Mutating a nanobody against the UPF0235 protein MGEO_18590

The target, MGEO_18590 from Rhodobacterales: MSKNSLASFAQSGATLAVRVTPNARANKVEIEDETIKISVTAPPADGKANAAVIKLLSKALGVAKTRLNLVQGHKGRDKVFRLD

The starting binder, a 126-residue nanobody: EVQLVESGGGLVQAGDSLRLSCTASGRTGVIFSTAWFRQAPGKEREFVSVIRSLSRSIDYADSVRGRFSISADSAKNTVYLQMNSLKPEDTAVYYCAVATYSTFGSTRDESVYDHWGQGTQVTVSS

Modelled complex:
Amino acid sequence: MSKNSLASFAQSGATLAVRVTPNARANKVEIEDETIKISVTAPPADGKANAAVIKLLSKALGVAKTRLNLVQGHKGRDKVFRLD
Amino acid sequence: EVQLVESGGGLVQAGDSLRLSCTASGRTGVIFSTAWFRQAPGKEREFVSVIRSLSRSIDYADSVRGRFSISADSAKNTVYLQMNSLKPEDTAVYYCAVATYSTFGSTRDESVYDHWGQGTQVTVSS
């Protein structure tokens, strides 16, 4: 997924459902149906996968990483982010 | 808050066409999907069609594929359902619905939609 590929969805207050695959062979962002799927090479432990996901998602949205907040799914693969 | 208003329903004869409109107003934010559902008397509400923003795709229930087409006019915040070759079994209240969240569920499932219109009656006589 290229930089800014999701920029039209980058509105303050937007809520983004993300399915995460940790320990993947490569980092990537895909769309399947209406789900954002993010693969990260990072392990799931202690926020490492979450940090990698924020990096990829912020790039796709074209926003600073600090605007993304994980609001649901801290320990699960199905995560909800809010864009400030 | 988003408000949805359907219009364009009515009484028509089999073989006729109708165009339904679903206009979104209020503070909408991002709309991820807009769908049409319908409910015939005594039956469960069923999926008709959806237009999806993330995947940029459209889907139809098998019963309407080839006869109905969904489209959007983003300048008017309106989604249309063009219904051709109408049959008596198309008689139902038609509802539009939007998802203001991207979702883990299927866009064919009514449970993923968080805002619904009031419905518009379509009656197709033989």
């Amino acid at each position: 997924m290229s930089k800014n590929s999701l920029a039209s969805f980058a509105q303050s207050g937007a809520t983004l459902a993300v399915r995460v695959t940790p320990n993947a062979r490569a980092n990537k962002v895909e769309i399947e149906d209406e789900t954002i799927k993010i693969s990260v090479t990072a392990p799931p432990a202690d926020g490492k996968a979450n940090a990698a996901v924020i990096k990829l998602l912020s790039k796709a949205l074209g926003v600073a990483k600090t605007r993304l907040n994980l609001v649901q799914g801290h320990k699960g693969r199905d995560k909800v982010f809010r864009l400030d | 808050e988003v408000q949805l208003v359907e219009s364009g329903g009515g009484l028509v004869q089999a073989g006729d066409s109708l165009r339904l409109s679903c206009t979104a107003s209020g503070r909408t934010g991002v709309i991820f999907s807009t769908a049409w559902f319908r409910q015939a008397p005594g039956k469960e509400r069923e999926f008709v069609s959806v237009i999806r923003s993330l995947s940029r795709s459209i889907d139809y229930a098998d019963s309407v594929r080839g006869r109905f087409s969904i489209s959007a006019d983003s300048a008017k915040n309106t989604v249309y359902l063009q219904m051709n070759s109408l049959k008596p079994e198309d008689t139902a209240v038609y509802y539009c619905a939007v998802a203001t969240y991207s979702t883990f569920g299927s866009t064919r499932d009514e449970s993923v939609y968080d805002h619904w219109g009031q419905g518009t009656q379509v009656t197709v006589s033989s």

The site combines a hydrophobic patch around target F9, L16 and I31, an acidic loop carrying D33 and E34, and strands that include T15 to R19, T35, D78 and K79. The binder's CDR1 and CDR2 cover the patch, CDR2 and CDR3 meet the loop, and CDR3 lies against the strands. Numbering is sequential along each chain and follows no antibody scheme. All structures and binding outcomes here are computed, not measured.

Round 1 is S55A, in CDR2, and the predicted verdict is improved binding. The serine's side-chain hydrogen bonds to target D33 and E34 go, while the backbone bond to E34 stays. Binder S102 also gains a backbone hydrogen bond to target T15. The hydroxyl may not have been repaying the cost of shedding its water. S55A is carried forward.

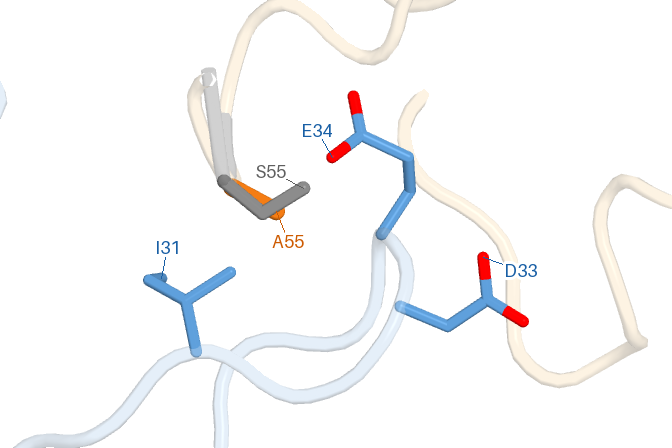
S55A beside target I31, D33 and E34, with the old side chain gray, the new one orange and target residues blue. These views use one predicted model apiece and draw its polar contacts as dashes; the text counts only contacts that most of the models share.

Round 2: if F104Y were made in CDR3, binding would probably be compromised. The phenylalanine rests across target A17, V18, R19, T35, D78 and K79. Tyrosine adds a hydrogen bond to the K79 backbone but stops packing against R19, T35 and K79, and binder S102 loses its bond to target T15. The new polar contact seems a poor trade for the broader fit.

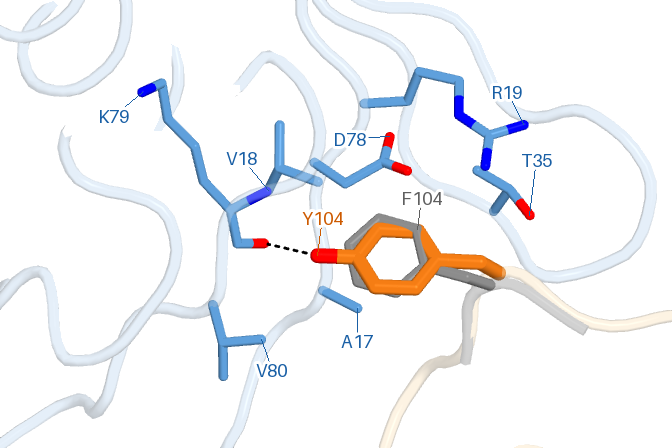
F104Y among target A17, V18, R19, T35, D78 and K79.

Round 3: in silico, the affinity of R52K+T107A is on par with the running best. In CDR2, lysine preserves the salt bridge to target D33. In CDR3, alanine gives up threonine's hydrogen bonds to D33 and only grazes it. Keeping the charge pair may be enough here, though the two effects cannot be separated. Neither mutation is kept.

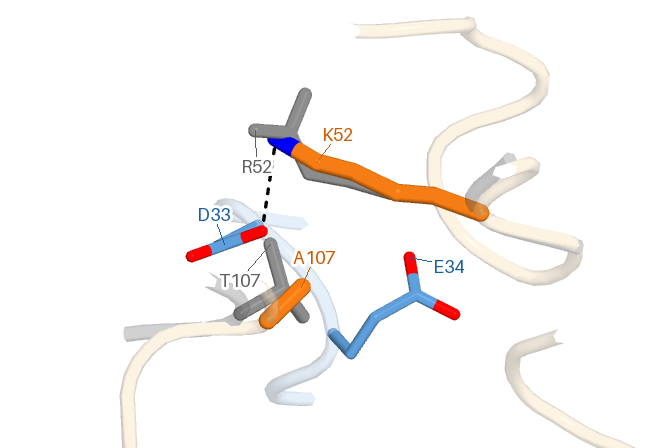
R52K+T107A beside target D33 and E34.

Round 4: L54N, placed in CDR2 of the running best, is predicted to weaken binding sharply. Leucine sits against target F9, I31 and E34. The asparagine variant cannot be placed reliably, so its contacts are unknown, but a small polar amide is plausibly a bad match for this largely greasy patch. Leucine stays.

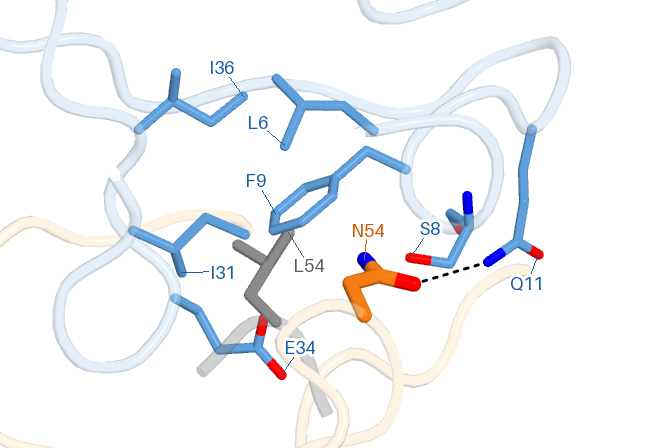
L54N with the target residues around F9, I31 and E34.

Round 5: in terms of predicted binding, Y101H+T103I in CDR3 is neither a gain nor a loss. Histidine leans on target T15 as tyrosine does. Isoleucine keeps the backbone hydrogen bond to target T35 but loses the one to E34. Both positions seem to allow some variation, unless the effects cancel, and the pair is not carried forward.

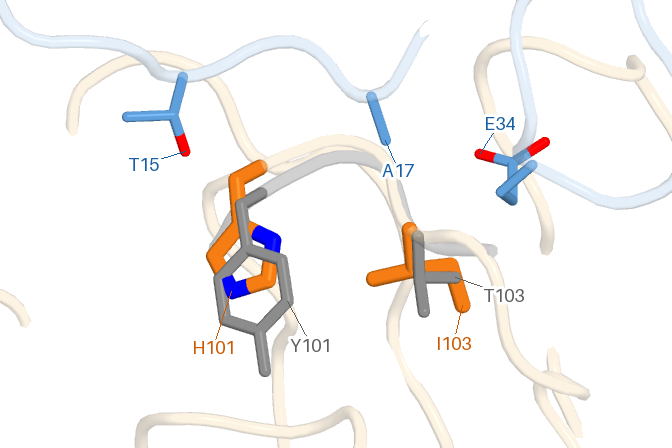
Y101H+T103I near target T15, A17 and E34.

Round 6 is T103E, and the computed verdict is weaker binding. Again the backbone bond to target T35 survives and the one to E34 goes. Since the previous round loses that same bond without a net penalty, the contacts alone don't explain the drop. Repulsion between glutamate and the target's acidic loop is a reasonable guess. Threonine stays.

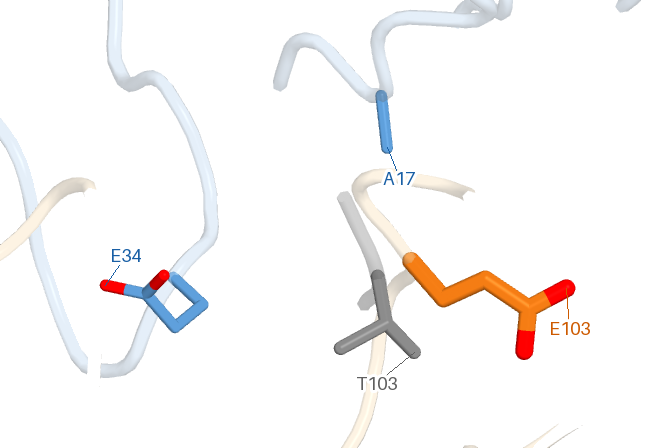
T103E near target A17 and E34.

Round 7: if S53K were made in CDR2, binding would probably be unchanged. Lysine still lies against target F9 but lacks the backbone hydrogen bond to E34. A positive charge near the acidic loop might offset that loss. The running best keeps its serine.

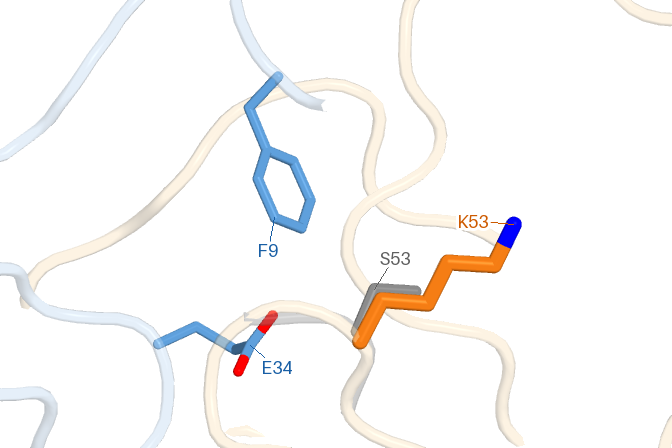
S53K beside target F9 and E34.

Round 8: in silico, the L54M variant's affinity improves over the running best. Methionine keeps leucine's contacts with target F9, I31 and E34 and also reaches L6 and I36, while binder A55 settles against target I31. The longer, flexible chain appears to fill the patch better. That seems to outweigh some loosening in CDR3, where Y101 and S102 slip from target T15 and T103 loses its backbone bond to target E34. L54M joins S55A.

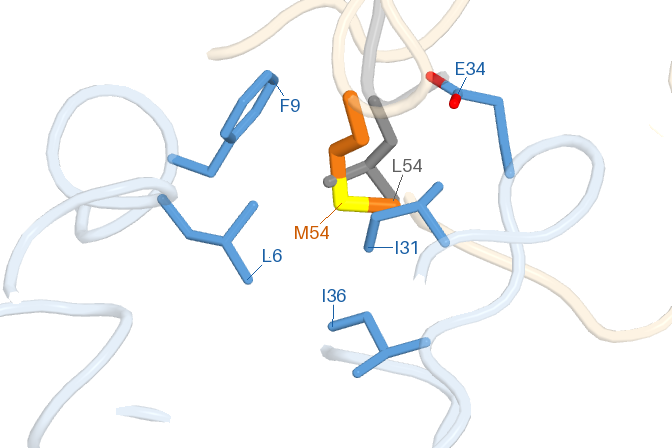
L54M among target L6, F9, I31, E34 and I36.

Round 9: T107Y, placed in the running best, shifts modelled binding strongly for the worse. Threonine hydrogen-bonds to target D33 through both side chain and backbone, whereas tyrosine merely rests on D33 and E34. Binder R52 also loses its packing against target D33, and binder A55 against target I31. The alanine variant in round 3 lacks the same hydrogen bonds yet holds level, so the ring's bulk is the likelier problem. The mutation is dropped.

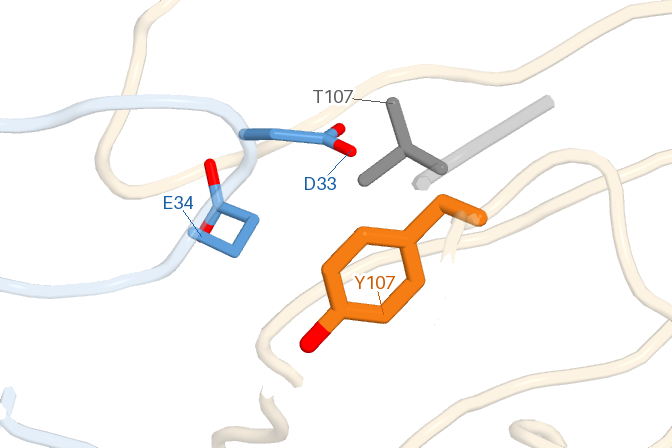
T107Y beside target D33 and E34.

Round 10: in terms of predicted binding, F32R+F104Y is a long step backward. In CDR1, F32 presses against target F9 and L16, while arginine leaves F9 and only brushes T15, L16 and E34. Binder Y104 again trades packing for a bond to the target K79 backbone, and a new hydrogen bond from binder S106 to target D33 does not rescue the pair. F104Y is already unfavorable alone, and putting a charge on the hydrophobic patch probably adds to the damage. Neither is kept.

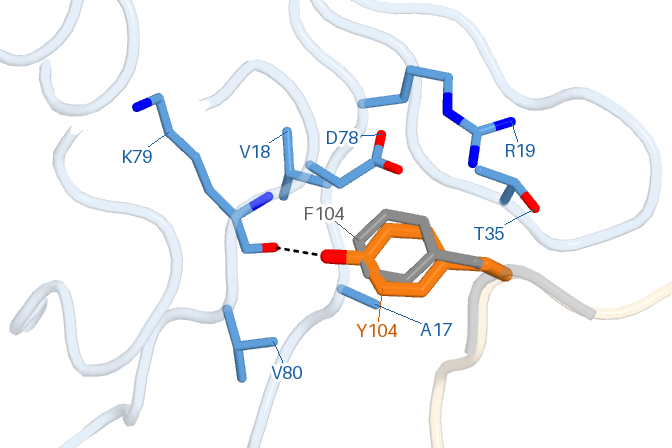
F104Y, one of this round's mutations, among target A17, V18, R19, T35, D78 and K79.

Round 11 is M54F, and the modelled verdict is worse binding. The ring still touches target F9, I31, E34 and I36, but loses L6 and the backbone bond to E34. Nearby, binder F32, R52 and S53 lose packing against target L16, E34 and F9 respectively, although binder S33 and T103 gain hydrogen bonds to target E34. A rigid ring seems to unsettle its neighbors where methionine can bend to fit. Methionine stays.

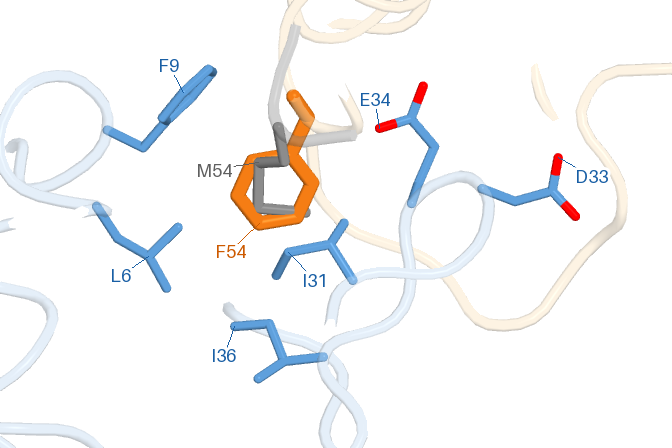
M54F among target L6, F9, I31, E34 and I36.

Round 12: if R52H were made, binding would probably be badly compromised. Histidine, shorter and mostly neutral, still touches target E34 but makes no salt bridge with D33. Binder T107 loses its hydrogen bonds to D33 too, and renewed CDR3 contacts with target T15 do not make up the difference. Taken with the lysine in round 3, this suggests position 52 needs a long, positive side chain. Arginine stays.

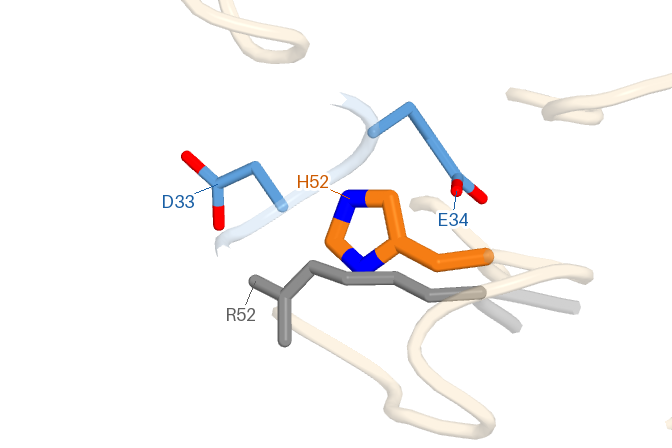
R52H beside target D33 and E34.

Round 13: in silico, the S53A variant's affinity matches the running best. Alanine keeps both the contact with target F9 and the backbone hydrogen bond to E34, so the serine hydroxyl appears to contribute little. The mutation is not adopted.

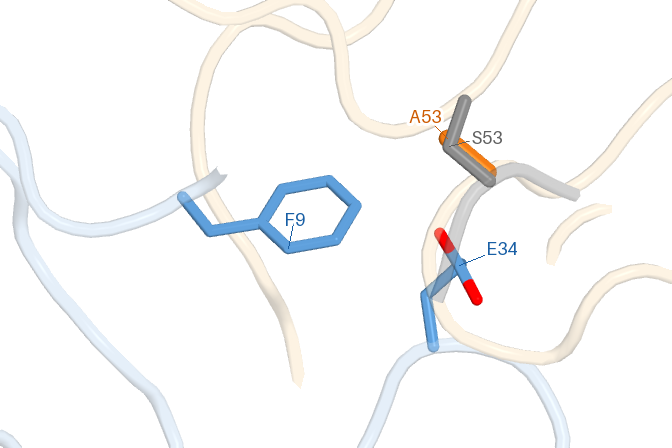
S53A beside target F9 and E34.

Round 14: V30G+F104L, placed in the running best, shifts predicted binding unfavorably. In CDR1, valine sits against target F9 and Q11 with a backbone bond to Q11, whereas glycine hardly reaches Q11. Leucine at 104 holds target A17, V18 and D78 but lets go of R19, T35 and K79, and binder T103 loses its bond to target T35. Both mutations remove nonpolar surface, so either could be responsible. Both are dropped.

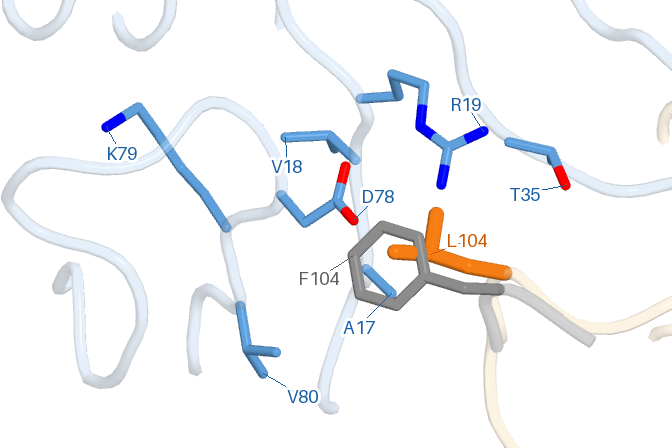
F104L among target A17, V18, R19, T35, D78 and K79.

Round 15: in terms of computed binding, S53R+Y101R is an improvement over the running best. R53 keeps serine's contacts with target F9 and E34. R101 settles onto target T15, which the tyrosine by now only skims. Binder S102 regains its backbone bond to T15, while binder V30 loses its own to target Q11. The gain may come from the closer CDR3 fit or from added positive charge near the acidic loop, but neither mutation is tested alone, and lysine at 53 made no clear difference. Both are carried forward.

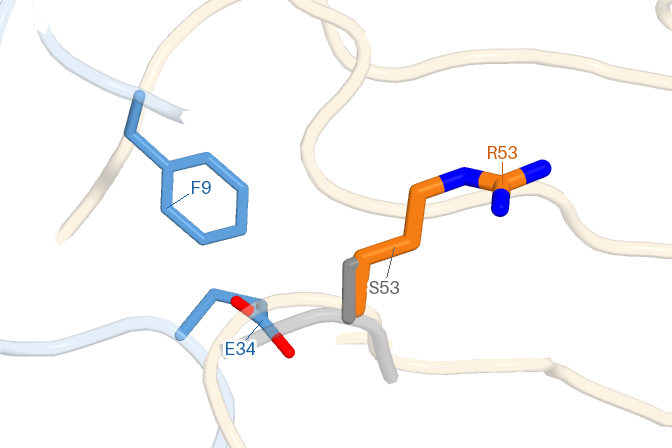
S53R beside target F9 and E34.

Round 16 is G29S, in CDR1, and the predicted verdict is weaker binding. Glycine scarcely meets target Q11, while serine hydrogen-bonds to it through both backbone and side chain. However, binder V30 comes off target F9. The loop may need glycine's flexibility to seat that valine, and the new polar bonds apparently do not compensate. Glycine stays.

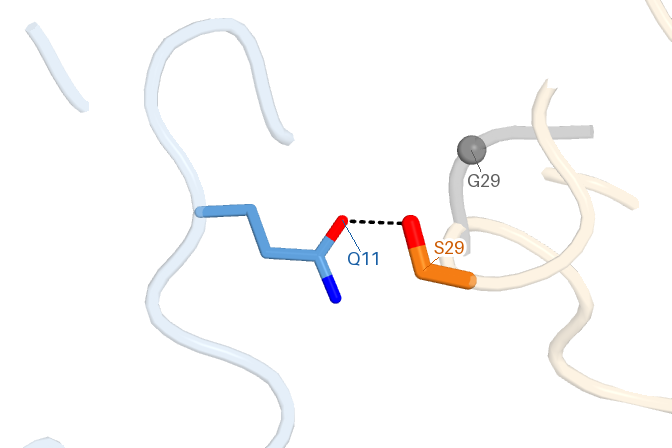
G29S beside target Q11, with the old binder laid onto the new pose.

The best design overall comes from round 15 and carries S53R+L54M+S55A+Y101R. It has a confidently modelled interface and is predicted to bind far better than the starting nanobody.

Its sequence: EVQLVESGGGLVQAGDSLRLSCTASGRTGVIFSTAWFRQAPGKEREFVSVIRRMARSIDYADSVRGRFSISADSAKNTVYLQMNSLKPEDTAVYYCAVATRSTFGSTRDESVYDHWGQGTQVTVSS

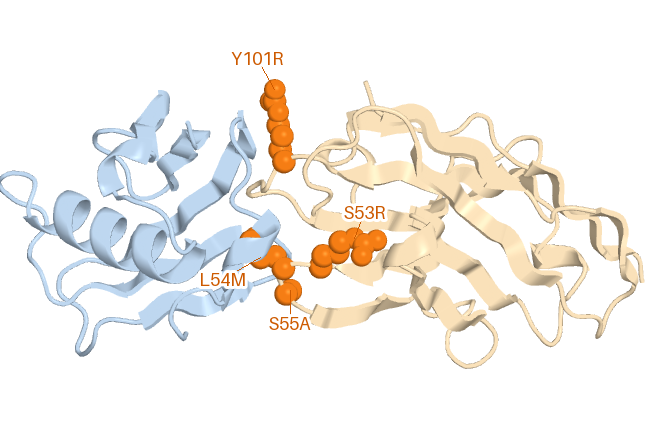
The whole final complex, with the target pale blue, the binder pale orange and side chains that differ from the start as orange spheres.

For this target, the predictions favor well-fitted nonpolar side chains over the patch around its F9. Binder position 54 does best with methionine, which reaches target L6 and I36. Leucine and phenylalanine do less well, and asparagine far worse. Alanine is preferred to serine at 55. Binder G29, V30 and F32 look worth keeping, though the evidence for the last two comes only from paired mutations. On the target's strands, binder position 104 favors phenylalanine, which covers more of the surface than tyrosine or leucine.

At the acidic loop, the predictions favor a long, positive residue at binder position 52 to pair with target D33, and a small one such as threonine at 107. Binder positions 53 and 101 are more forgiving, and arginines there help as a pair. The things to avoid are histidine at 52, a bulky ring at 107, a negative charge at 103, and giving up hydrophobic packing for an extra hydrogen bond.